The site on this enterobacterial nucleoid-associated protein poses a problem of mixed chemistry. Aromatic and aliphatic side chains lie along a helical surface, with amides and positive charges close by, so a binder has to cover the greasy parts without stranding the polar ones. Every structure and binding outcome here is computed, not measured.

Target sequence: MTQNSVAGYFKKFLGCNDILIAKQETTKLRNALLEFATERGFEPEAREEFLNKAHEKLKNLNRSGETFDTQIFANEIWPTAPELLVEKLTNDDLEFSDGFVPDGNVIRGLVSFKGKSKHWSLKFERAALHDGSVLYDSENDKLILTEIPDTLRSEILSELGEEDEQ

Starting design, a 64-residue minibinder: NNYNFEDWSPDEFLRYMKEILKFMKKTIEKLEKSGIMDPEDIEELKEILKERQKMYEKSKKLLN

Structure prediction before any mutation:
């Protein structure tokens, strides 16, 4: 085995390690963006618009295999005062580093909720809380899904023995 | 960090691969303990570690 062949194999080994870095740094970025939006005191519509815009840019980087650059991202996402976003992302406590390709699964947390329990899992858009598709009953700690699809309703009624009268 | 791999011996590659696997294992454990990363992402990372461990063992066998 030539040294170039071994070096190529090792670079392949390390290149396959990029997913660890991508998930770690994308998680830091996602959390920082959510925190930034909270610190700025955005009204709900403005918060959603900011997070959607951020998500779309990061999704494009992910799909194209392009790496994240803090200054370019800040200029596009917060053009009125990009230095504020740069300051957030370059805070020493974050230990955040440019040069990763954003992870597609992690960035979805900018625009959706997901969760699971012993017997169910769900995923819904953050916007659903604002348009009434999903309601949160904070008094009873319940989520209410509205406008149940007809096929799901029919299957549930059949399981429970509650069929339409005919 | 940025090493010139063209000058490395097989033993140097194997030693560094082993150190990378140790680093990956420790990092995944830290991320899991912290709770900030989704469980499915943690499981994906664990599978990647397992695959890299297999690559290391295969490489060790081939370079002996």

The binder's two helices initially rest against target Tyr9, Phe10, Phe13, Leu14 and Leu20, while its acidic residues meet target Lys23 and Lys114. Each step is compared with the parent sequence, the best design up to that point.

## Step 1: Two leucines

Computed for F13L/M55L: essentially unaltered binding. In the first helix, binder Leu13 keeps the contact with target Phe10 and adds Val6 and Ala7. In the second, Leu55 adds target Lys12 but loses a backbone hydrogen bond to Tyr9. Gains and losses may cancel, and the parent stays.

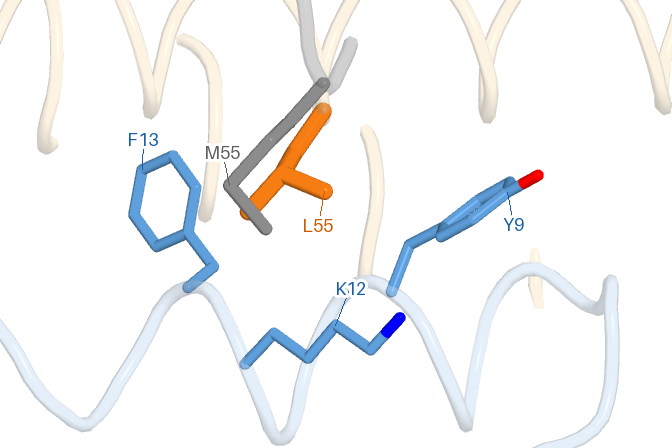
M55L beside target Tyr9, Lys12 and Phe13, with the old side chain gray, the new one orange and target residues blue. Dashes in these pictures mark polar contacts in a single prediction; a bond that most other predictions lack is treated as absent in the text.

## Step 2: Neutralizing three acids

Taken together, D7L/D41L/E44Q appears to disfavor binding strongly in the prediction. Binder Asp7 has no steady partner, but Asp41 and Glu44 both form salt bridges with target Lys23. Removing both countercharges plausibly explains why no reliable complex emerges.

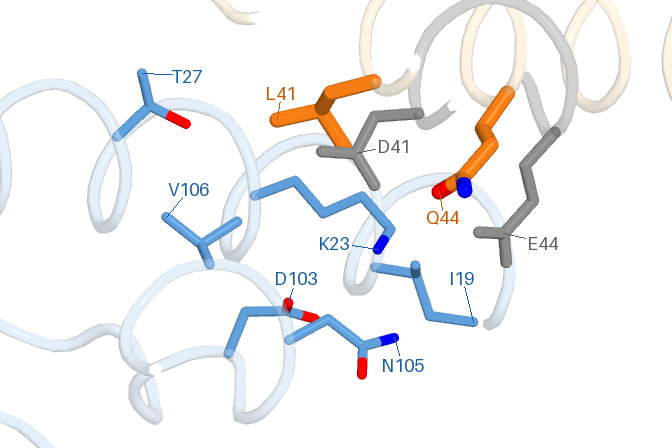
D41L and E44Q near target Ile19, Lys23 and Asp103.

## Step 3: An amide in the first helix

M24N is predicted to make the binder bind worse. Binder Met24 only grazes target Leu20, and the variant cannot be placed with confidence. So marginal a contact does not explain the setback.

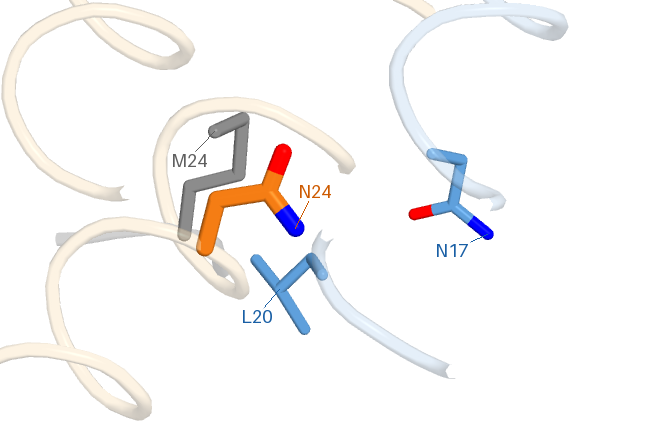
M24N beside target Asn17 and Leu20.

## Step 4: Charges and a ring

The I20R/I48F/R52D substitutions reduce predicted affinity. Binder Arg20 hydrogen-bonds to target Asn17 but gives up Leu14, while Phe48 adds Cys16. Asp52 loses the arginine's hydrogen bond to the backbone of target Phe13. Placing charges against greasy surface may cost more than the new contacts return.

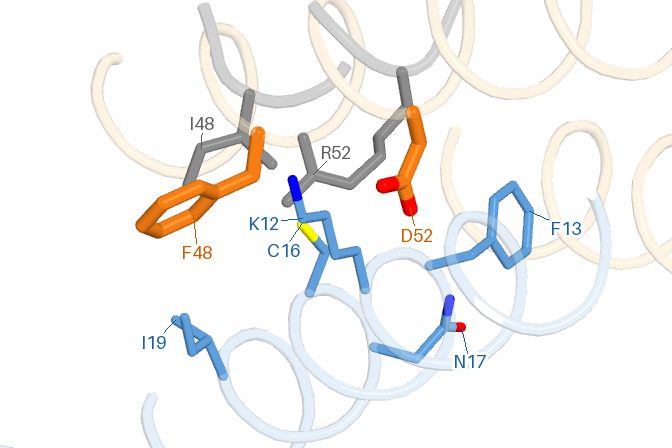
R52D and I48F near target Phe13, Cys16 and Ile19.

## Step 5: A charge reversal

Relative to the parent sequence, E44R is expected to bind far worse. Binder Glu44 pairs with target Lys23, and an arginine would turn that attraction into repulsion. No dependable pose is found. This lone change fits the idea that the lysine needs an acidic partner.

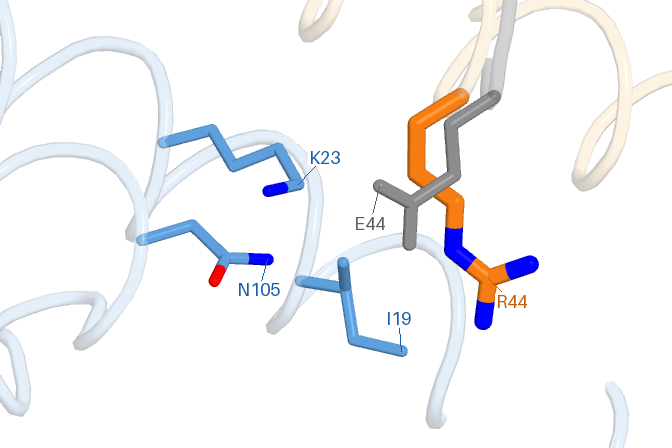
E44R near target Ile19, Lys23 and Asn105.

## Step 6: Histidine and alanine

In this binder, D7H/M24A reduces modelled binding. Binder His7 just brushes target Gln3, and Ala24, like the methionine, hardly reaches Leu20. Elsewhere, binder Arg52 and Met55 lose hydrogen bonds involving backbone atoms, though others form. Neither change offers a clear local explanation.

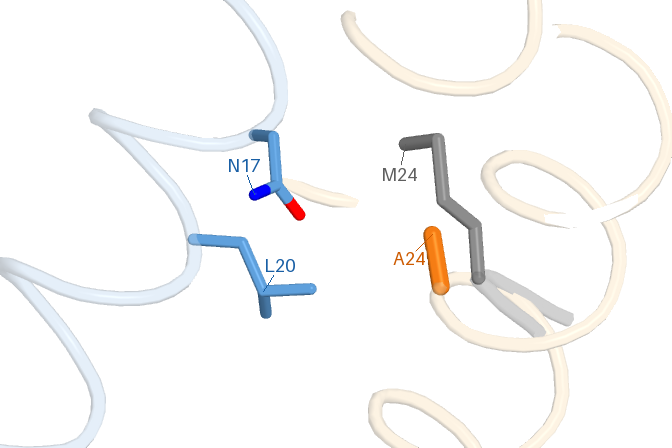
M24A beside target Asn17 and Leu20.

## Step 7: The connecting loop

Computed for I36V/M37E: much weaker binding. In the loop between the binder's helices, Ile36 rests on target Thr27 and Met37 on Lys23. The variant has no trustworthy pose, so we cannot tell whether the shorter valine or the new charge is responsible.

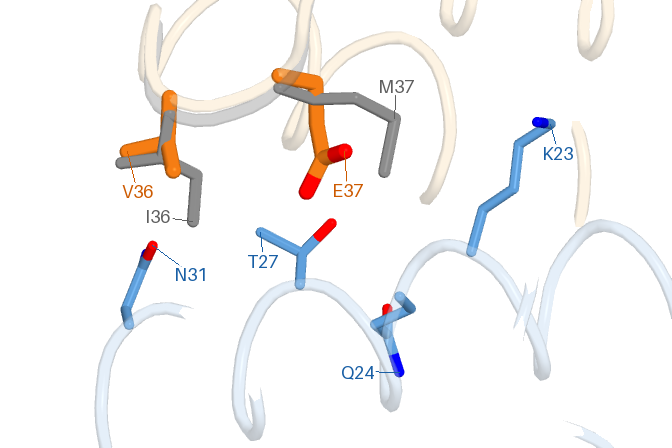
M37E and I36V laid onto the parent's pose, near target Lys23, Thr27 and Asn31.

## Step 8: Two phenylalanines and an arginine

As a set, Y16F/M37F/I48R appears to disfavor predicted binding heavily. The original binder residues touch target Phe10, Lys23 and Ile19, respectively. With no convincing complex to inspect, loop bulk and an arginine near target Lys23 are only suspects.

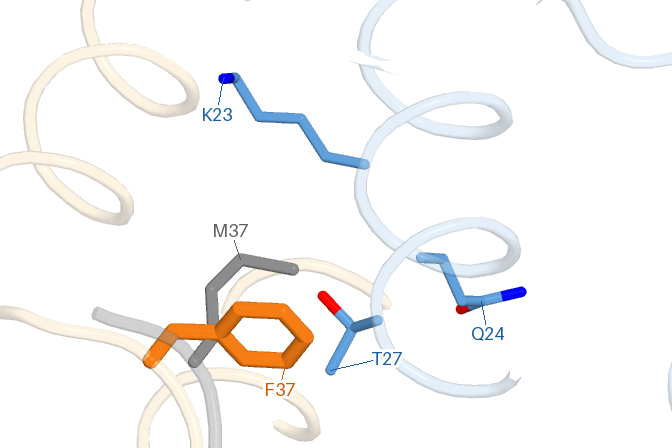
M37F laid onto the parent's pose, near target Lys23, Gln24 and Thr27.

## Step 9: Hydroxyl, amide and sulfur

F13Y/M24Q/L63M makes the binder bind worse in the model. In the parent, binder Phe13 meets target Phe10, while Met24 and Leu63 make little or no contact. The variant's placement is uncertain and the cause unresolved. The starting design remains the parent.

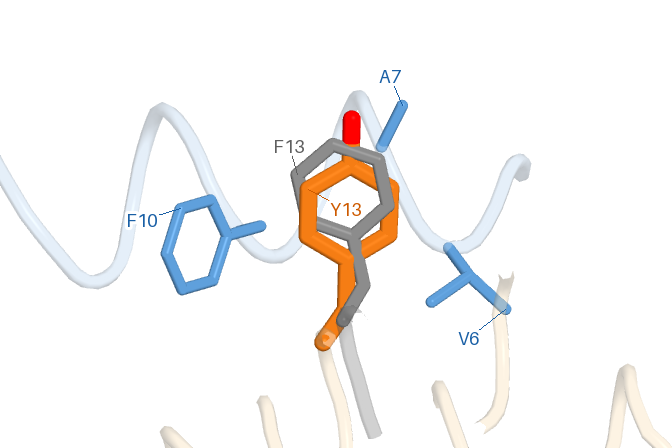
F13Y near target Val6, Ala7 and Phe10.

## Step 10: Glutamine and arginine

The F13Q/K26R substitutions enhance predicted affinity and are carried forward. Binder Gln13 keeps target Phe10 and adds Ala7, and binder Trp8 now reaches Phe10 too. Position 26 has no steady contact before or after. Position 13 apparently needs no ring, though neither change is tested alone.

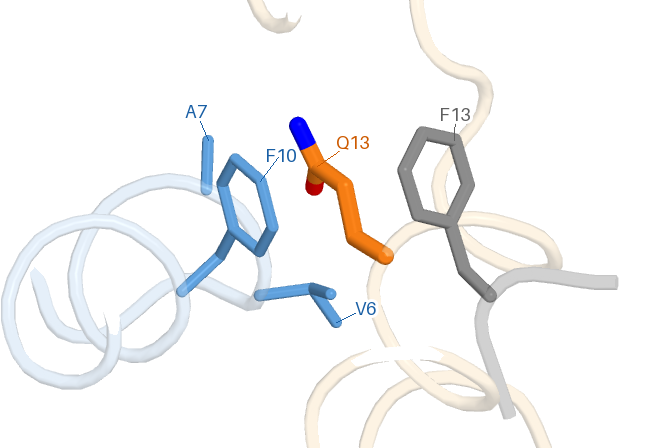
F13Q near target Val6, Ala7 and Phe10.

## Step 11: Removing two positive charges

Against this new parent sequence, R52M/K58L is expected to bind better, and both changes stay. Binder Met52 gives up the arginine's hydrogen bond, by now made to the backbone of target Lys12, but still covers Phe13 and Cys16. Leu58 takes over the lysine's contact with target Tyr9. Uncharged side chains probably suit these surfaces because they are cheaper to pull out of water.

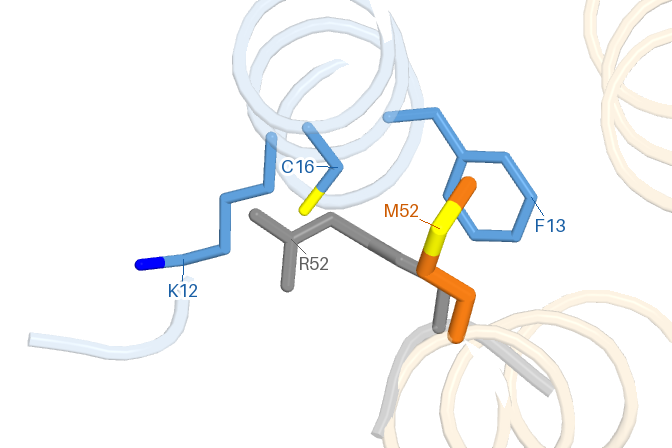
R52M near target Lys12, Phe13 and Cys16.

## Step 12: Moving a hydroxyl

In this binder, F23Y/Y56F leaves computed binding about the same. Binder position 23 loses target Leu20, position 56 loses its faint touch on Phe13, and Asp41 loses its salt bridge to Lys23. New packing elsewhere may compensate. Neither change is kept.

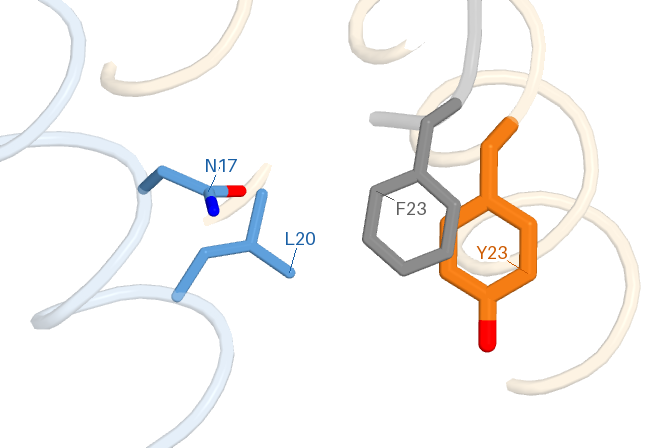
F23Y near target Asn17 and Leu20.

## Step 13: Changes along the binder

Computed for F5Y/M24N/M55L: tighter binding, so all three join the parent. Binder Tyr5 retains target Phe10 and Leu14, and Leu55 retains Tyr9, Lys12 and Phe13. Asn24 hydrogen-bonds to target Asn17 while still touching Leu20, and binder Asp41 gains a salt bridge with Arg30.

M24N alone fared worse in step 3, so any benefit it brings presumably depends on the surrounding sequence.

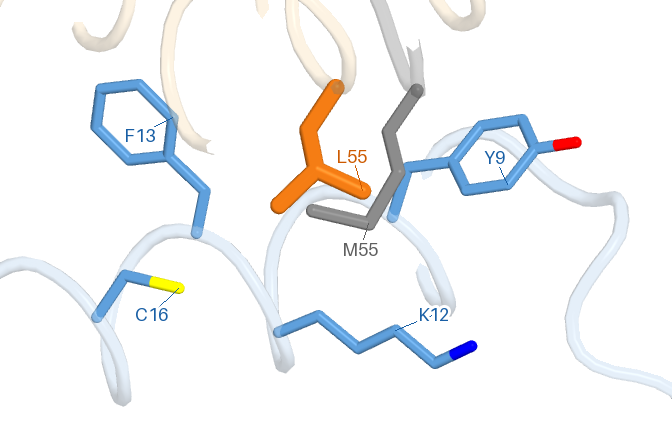
M55L among target Tyr9, Lys12, Phe13 and Cys16.

## Step 14: An amide in the loop

Taken on its own, M37N appears to favor binding in the model, and it is kept. Binder Met37, by now resting on target Thr27, gives way to an asparagine that hydrogen-bonds to Arg30 and Asn31. Binder Lys30 also gains a salt bridge with target Glu95, while Glu40 loses one with Lys114. A short, neutral amide seems well matched to this polar patch.

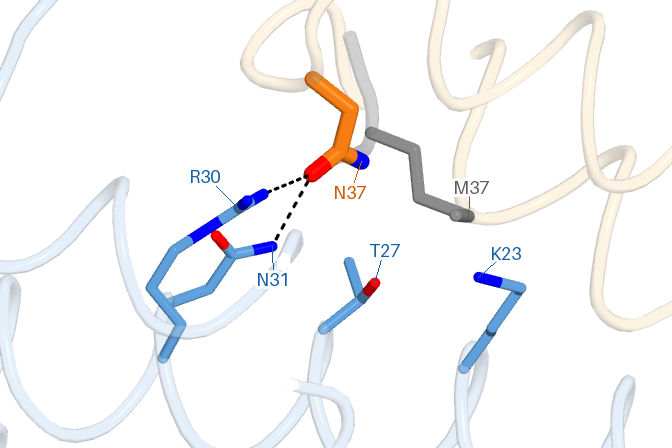
M37N near target Thr27, Arg30 and Asn31.

## Step 15: Serine and tryptophan

N24S/L58W makes little difference to predicted binding, and the parent stands. Binder Ser24 loses the hydrogen bond to target Asn17, while Trp58 meets Tyr9 as leucine did. Either that bond is dispensable or the larger ring offsets its loss.

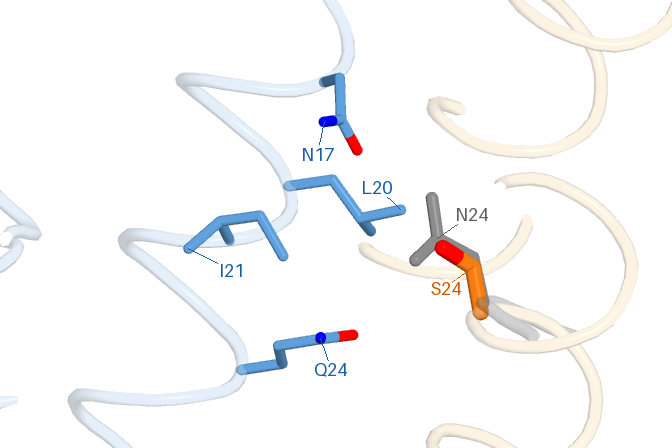
N24S near target Asn17, Leu20 and Gln24.

## Step 16: Shifting the charge balance

The D38S/E43Q/M52K substitutions reduce expected affinity and are dropped. Binder Ser38 loses the salt bridge to target Lys114, and Glu40 loses one to Lys116. Position 43 has no steady partner either way. Lys52 hydrogen-bonds to target Asn17 as binder Asn24 lets go of it. Lost ion pairs and a charge beside target Phe13 could both contribute.

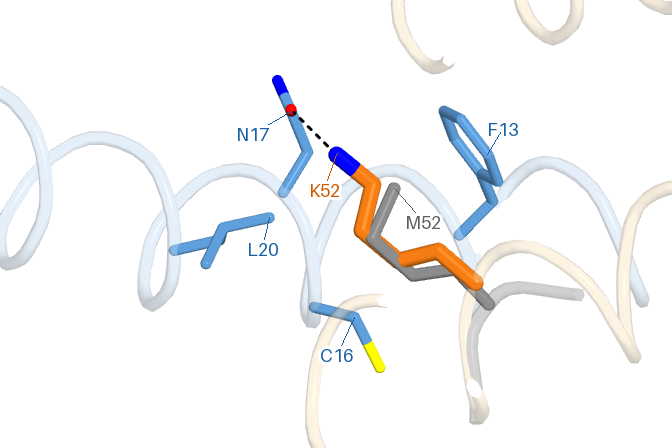
M52K near target Phe13, Cys16 and Asn17.

## Step 17: A ring at the helix end

Relative to the parent sequence, L62Y probably binds about the same, according to the model. Binder Tyr62 adds a hydrogen bond to target Ser5 and keeps Val6, but loses Tyr9. The trade looks even, so leucine stays.

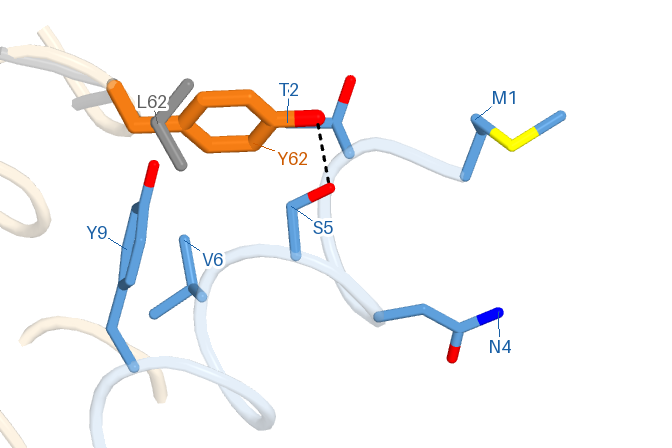
L62Y near target Ser5, Val6 and Tyr9.

## What this target wants

The best design comes from step 14 and carries F5Y/F13Q/M24N/K26R/M37N/R52M/M55L/K58L. It is predicted to bind far better than the start, with a confidently modelled interface.

Final design: NNYNYEDWSPDEQLRYMKEILKFNKRTIEKLEKSGINDPEDIEELKEILKEMQKLYELSKKLLN

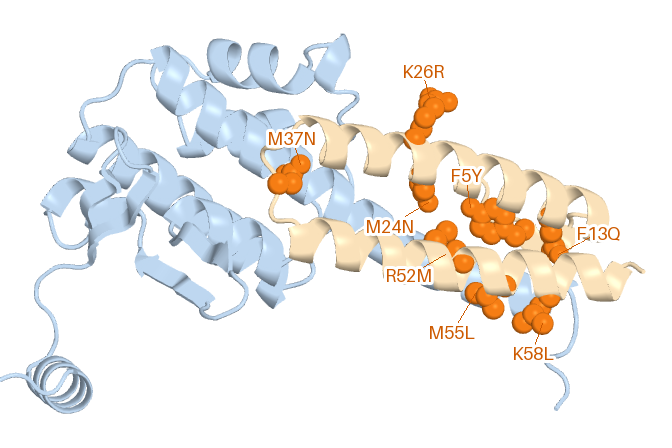
The final complex, with the target pale blue, the binder pale orange and side chains that differ from the start as orange spheres.

The predictions favor largely hydrophobic cover for the target's greasy stretch. Binder Tyr5, Trp8, Tyr16, Met17, Ile20 and Leu21 surround target Phe10, Phe13 and Leu14, joined by the uncharged Gln13. On the second helix, Met52, Leu55, Leu58 and Leu62 cover the run from target Val6 to Cys16, while Leu45 and Ile48 meet Leu20.

At the polar end they favor acids and a small amide: binder Glu44 for target Lys23, Asp38 and Asp41 for Lys114, Glu40 for Lys116, and Asn37 for Arg30 and Asn31. Binder Asn24 suits target Asn17 only in some contexts.

Above all, the models argue against a positive charge at binder position 44. More tentatively, since those changes came in groups, avoid stripping the interface acids, putting charges at 20, 48 or 52, or placing glutamate or phenylalanine at 37.